# Designing a minibinder for YodB

The target was YodB, from Actinomycetes.

Target sequence: MTIQRPRPGAADGADDRGRPSTTLVSTTQKASDGHPIEACPSFVAAMSIIGQRWSGLIIQALAKGCASFTDISHFAENLSDASLSRRLKQLESEGLIIRTVSQERPVKVRYDLTDAGRALAPVLNDITDWGERFVRHGDVTPPTRRSHRS

Starting binder sequence: SEEEEIIQYTNLNISDLRELKESGDEKKTKEVKEDLMHYLYYLLIEGVVSKEKVEEFMKIVKAI

Predicted complex (target, then binder):
């Protein structure tokens, strides 16, 4: 936790630590039950995980039975080995997957979903169903320029 | 230490790969080489073994 810009003032992003920040007090609208209309913190956090490039695809691969680096790499054809390694480490640190390294030869590295990771599978299935209904049939056009990031 | 154990284990895997290559089983050699390279990529990110040492191992394995 920290801040760049000592200045505050970050108006957006997720880093308003320890500096004068009273933004949450300034709500402008309320839902019918009297609560402020604003982004749900749990939803924002979940999307920061699911919205990372390749994270959803890796979780889908594991949910479908991939367990080795090679299995996942073949499932996610356009992901470099360096990027896959980095994303797997990040998913492990987030508590969504578990890594197991054999102590036998030849070496094997296997990945499994945690309970939290497994719980995302039906969510991702619903996303897939939505894509089948609306993107594949042309009702919604996916972006074409947001596919590159190292 | 954990680092020393990983280095020793990696050296054993490299030795096994060289023996496998000398046996002439090209398909199995390719499979073992790929698995070992993927393990080294994981070590590069994990950070227990220094980046320089892991990169040295990667150069060795690529050359086999």

All structures and binding effects described here were computed, and none were measured.

1. Y41→L, in the binder's second helix, gave a predicted gain. The starting design could not be placed reliably on YodB, whereas this variant settled with L41 against the target's D81 and S85. Leucine's smaller, nonpolar side chain may fit there more easily, though there was no dependable earlier pose to compare. This variant became the template, the design on which further swaps were made.

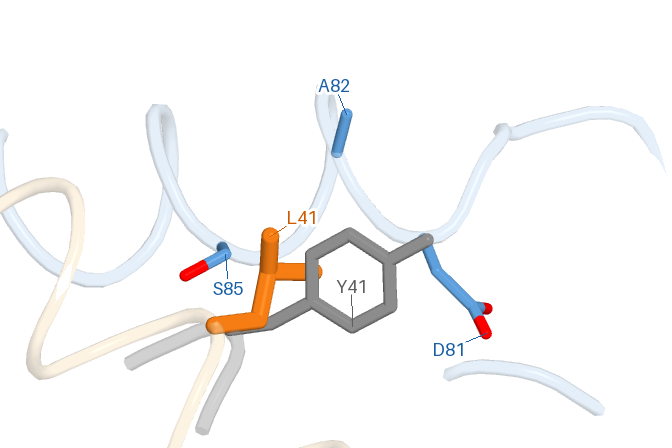
Y41→L beside the target's D81, A82 and S85, with the old side chain in gray, the new one in orange and target residues in blue. The close-ups each come from a single predicted structure, whose polar contacts are dashed; the text counts only contacts that most of the models share.

2. L36→I, also in the second helix, left predicted binding about the same. Leucine had rested against the target's V107, while isoleucine, which branches closer to the backbone, only grazed it. Loosening this contact apparently cost little, and the template kept L36.

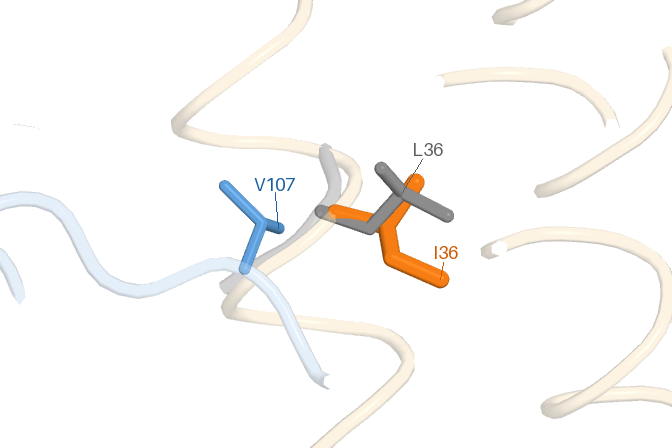
L36→I next to the target's V107.

3. E46→D, at the end of the second helix, was expected to enhance affinity greatly. Glutamate had only brushed the target's K89 and R99. Aspartate formed a salt bridge with K89, and the binder's Y42 gained a hydrogen bond to the same lysine. The shorter side chain probably held its negative charge in a better place. D46 joined the template.

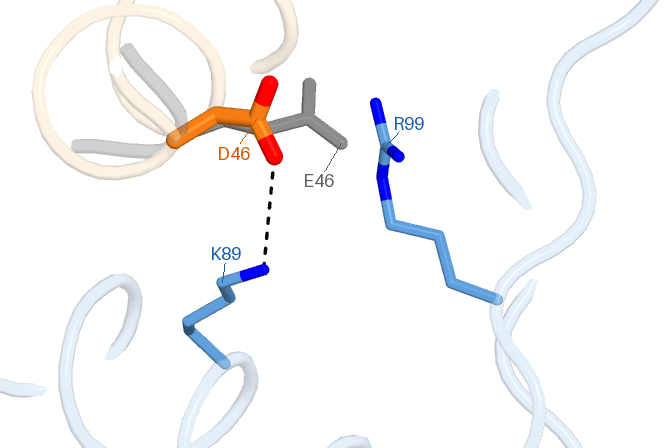
E46→D with the target's K89 and R99.

4. Y9→R, in the first helix, was strongly disfavored by the calculation. Tyrosine had hydrogen-bonded to S102 and E104 in a target loop and lain against R105 and V107. Arginine retained only a hydrogen bond to the S102 backbone, and the binder's N13, L36 and Y42 also lost contacts. A flexible, positive side chain was likely a poor substitute for a flat ring beside R105. Y9 stayed.

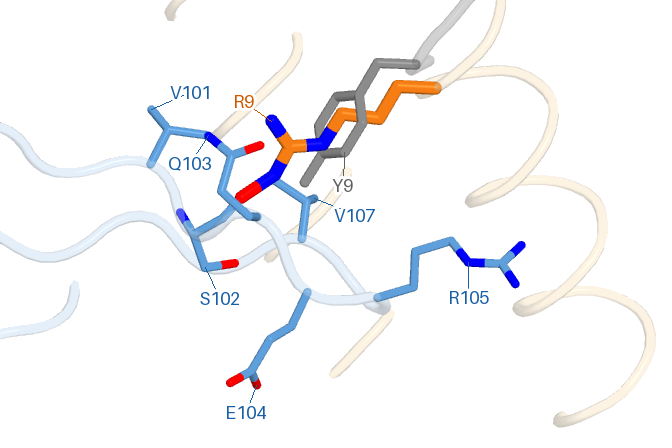
Y9→R beside target residues V101 to R105 and V107.

5. H38→A and I45→V, made together in the second helix, were computed to be favorable. Histidine had touched the target's F69, while alanine reached both F69 and V109, perhaps by letting the helix sit closer. Valine kept isoleucine's contacts with S85, R86 and K89. Elsewhere, the binder's E34 met the target's T70, and its D35 switched salt-bridge partners from K108 to R110, although Y9 and D16 lost some loop contacts. This variant could not separate the two swaps, and both were carried forward.

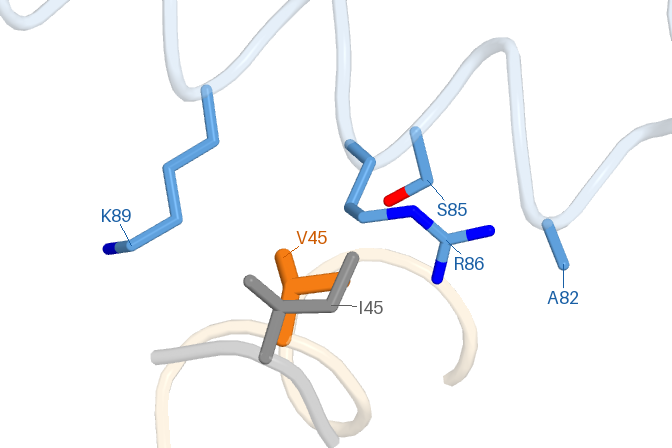
I45→V among the target's A82, S85, R86 and K89.

6. E5→P, L20→I and E22→A, all in the first helix, were together predicted to boost binding. Positions 5 and 22 had no lasting contact with the target before or after, and I20 came only into glancing contact with the target's P106. The contacts do not explain the gain, and no single swap can be credited. All three entered the template.

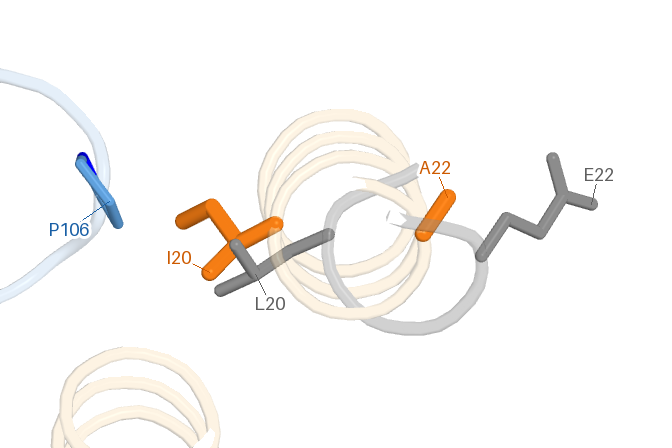
L20→I and E22→A, with the target's P106.

7. A38→Q with Y42→H, both in the second helix, produced a large predicted loss. Glutamine still touched the target's F69 and V109 and added a hydrogen bond to Y111. Histidine stayed against R99 and hydrogen-bonded to it. However, the binder's Y9 lost its packing on R105, E34 left T70, and D35 lost its hydrogen bond to the V109 backbone. Either swap may have shifted the binder, and neither was kept.

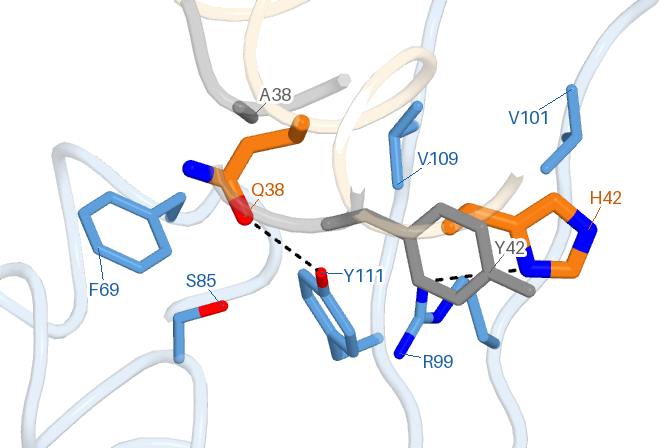
A38→Q and Y42→H near the target's F69, R99, V109 and Y111.

8. L41→Q was expected to reduce affinity sharply. In this template, leucine packed against the target's F69 and D81, and its backbone hydrogen-bonded to S85. Glutamine held only F69, while the binder's L36 and V45 slipped off V107 and R86, respectively. A polar amide probably suited this spot beside an aromatic ring less well than a hydrocarbon did. L41 remained.

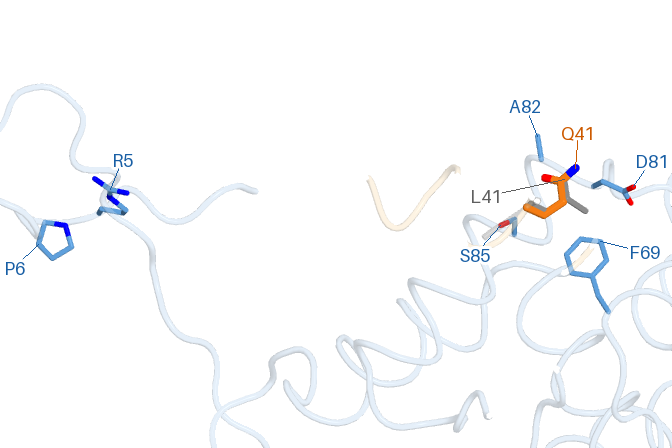
L41→Q near the target's F69, D81, A82 and S85.

9. V45→I made no real difference to predicted affinity. Both side chains lay against the target's S85, R86 and K89, so the extra carbon seemed neither needed nor obstructive. This suggests that H38→A supplied most of the gain in variant 5, although the surrounding sequence had since changed. The template retained V45.

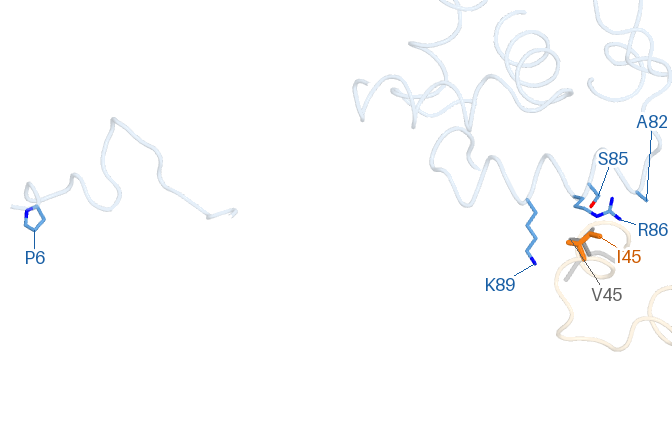
V45→I beside the target's A82, S85, R86 and K89.

10. L41→Y, paired with V48→L in the loop after the second helix, was computed to be unfavorable. Tyrosine preserved leucine's contacts and extended them to the target's A82 and S85, while neither residue at 48 engaged the target consistently. Touching more of the target did not mean fitting it better. The result agreed with the preference for leucine in variant 1, but V48→L may have contributed. Both swaps were dropped.

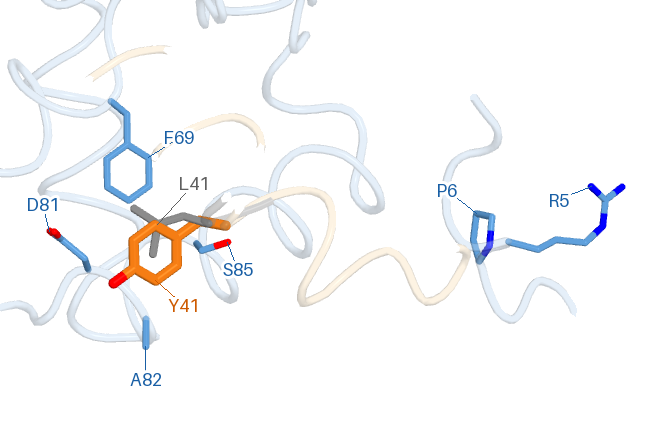
L41→Y near the target's F69, D81, A82 and S85.

11. V45→S was predicted to diminish binding substantially. Valine had covered the target's S85, R86 and K89, whereas serine scarcely reached K89. Lysine and arginine have hydrocarbon stems beneath their charged tips, which valine or isoleucine can presumably pack against better than a small, polar serine. V45 stayed.

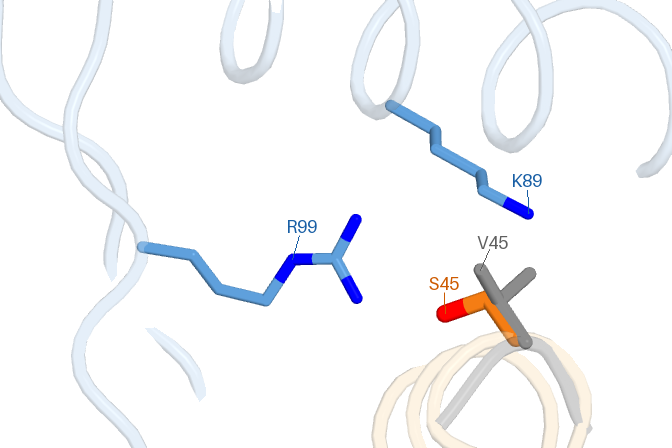
V45→S with the target's K89 and R99, the old binder overlaid on the new pose.

12. The calculation heavily disfavored E34→K, in the second helix. Glutamate had sat against the target's T70, but lysine only skimmed T70, S73 and D81. The binder's D35 traded its R110 salt bridge for one with K108 and lost its hydrogen bond to V109, while Y9 came away from R105. Reversing the charge near the target's positive K108 and R110 may have unsettled the pose. E34 was retained.

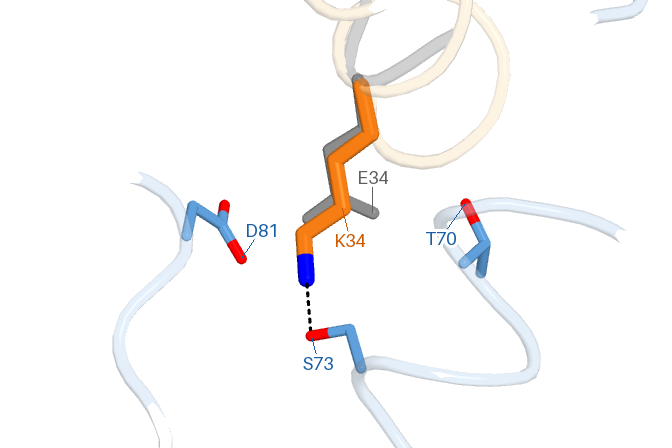
E34→K near the target's T70, S73 and D81, the old binder overlaid on the new pose.

13. Y42→D was computed to be highly unfavorable. Tyrosine had packed on the target's R99, and aspartate formed salt bridges with both R99 and K89. Yet the binder's D35 lost its bridge to R110, and V45 lost contact with S85. The new charge pairs apparently could not make up for a broad ring lying on arginine and the contacts lost elsewhere. The template kept Y42.

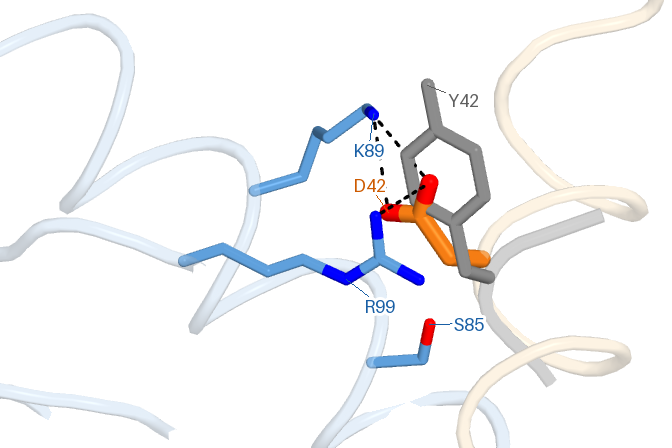
Y42→D with the target's S85, K89 and R99.

14. D35→I, in the second helix, brought a steep predicted loss. Aspartate had rested on the target's K108, hydrogen-bonded to the V109 backbone and formed a salt bridge with R110. With isoleucine, the binder no longer had a reliable pose. A hydrocarbon side chain cannot hydrogen-bond, so the swap probably removed an anchor on this target strand. It was discarded.

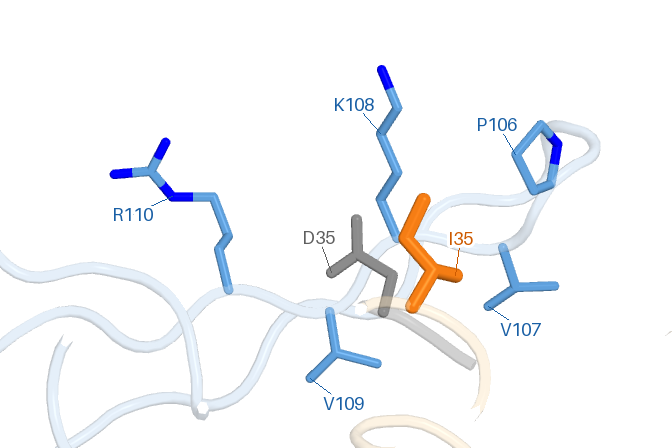
D35→I beside target residues P106 to R110.

15. A38→N was expected to reduce affinity considerably. Asparagine kept alanine's contact with the target's F69 but not with V109. The binder's E34 also left T70, and D35 lost its hold on K108 and the V109 backbone. Like histidine and glutamine, asparagine is larger and more polar than alanine, and it may have crowded this nonpolar patch. A38 stayed.

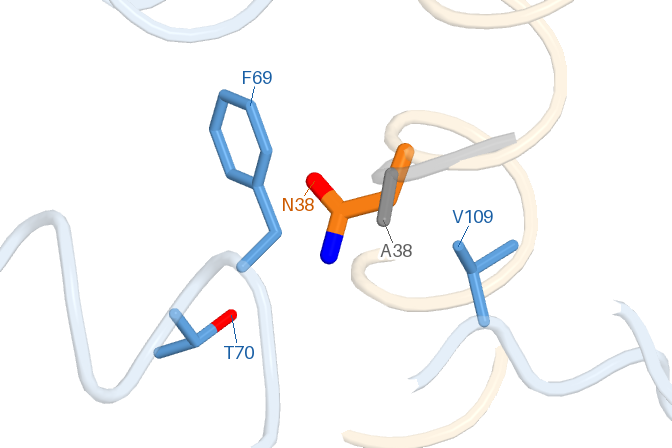
A38→N near the target's F69, T70 and V109.

16. For D16→Q, in the first helix, the calculation gave a large predicted loss. Aspartate had packed against the target's R105 and formed a salt bridge with it. Neutral glutamine touched R105 and P106 but could not supply the bridge, and the binder's Y9 lost its packing on R105. The negative charge likely helped hold that arginine in place, and D16 was kept.

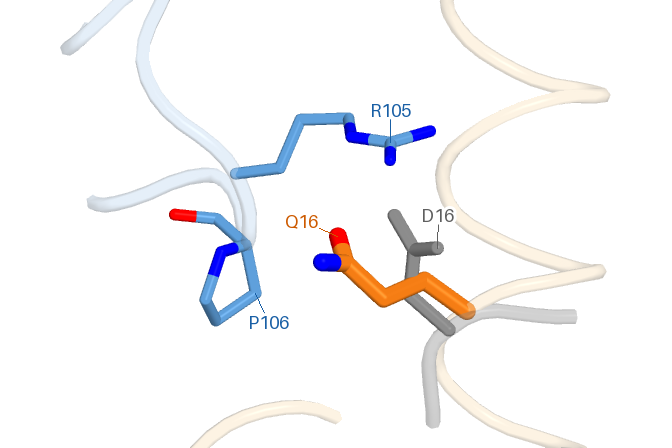
D16→Q with the target's R105 and P106.

17. D35→N was computed to be roughly neutral. Asparagine gave up the salt bridge to the target's R110 but preserved both the K108 contact and the hydrogen bond to the V109 backbone. Set beside the isoleucine result, this suggests that hydrogen bonding and shape mattered more here than charge. The template kept D35.

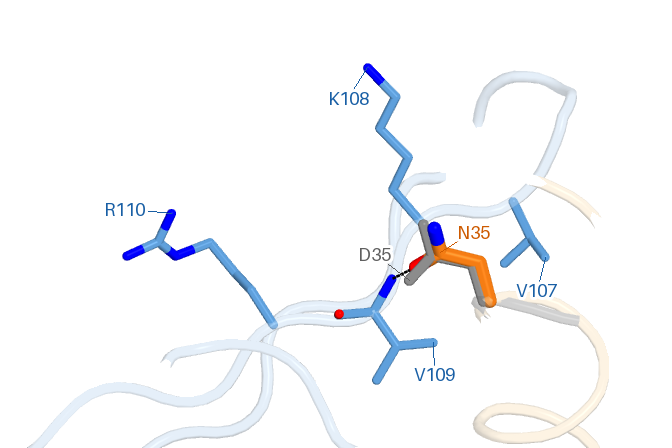
D35→N beside target residues V107 to R110.

The best design overall was variant 6, carrying E5→P, L20→I, E22→A, H38→A, Y41→L, I45→V and E46→D. It had a confidently modelled interface and was predicted to bind far better than the starting design.

Final binder sequence: SEEEPIIQYTNLNISDLREIKASGDEKKTKEVKEDLMAYLLYLLVDGVVSKEKVEEFMKIVKAI

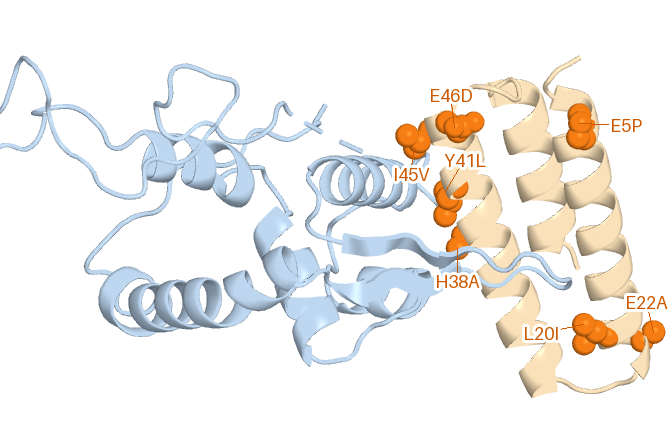
The final complex, with the target in pale blue, the binder in pale orange and side chains that differ from the start as orange spheres.

Against YodB, the predictions favor a binder whose first helix holds the target's loop around R105. That calls for an aromatic Y9 against R105 and V107 and a negative D16 paired with R105. The binder's L12, N13, V32, L36 and Y39 also line this region, though these were untested apart from a tolerated isoleucine at 36.

Along the second helix, the predictions favor glutamate at 34 beside the target's T70, aspartate or asparagine at 35 for the V109 backbone, and a small alanine at 38 against F69 and V109. Further on, they favor leucine at 41 against F69 and D81, tyrosine at 42 on R99, valine or isoleucine at 45 over S85, R86 and K89, and a short aspartate at 46 paired with K89.

The calculations argue against positive residues at binder positions 9 and 34, removing the charge at 16, a hydrocarbon at 35, larger polar groups at 38, polar replacements at 41 and 45, and aspartate at 42. They also suggest that a new hydrogen bond or salt bridge is worth little if established contacts come apart around it.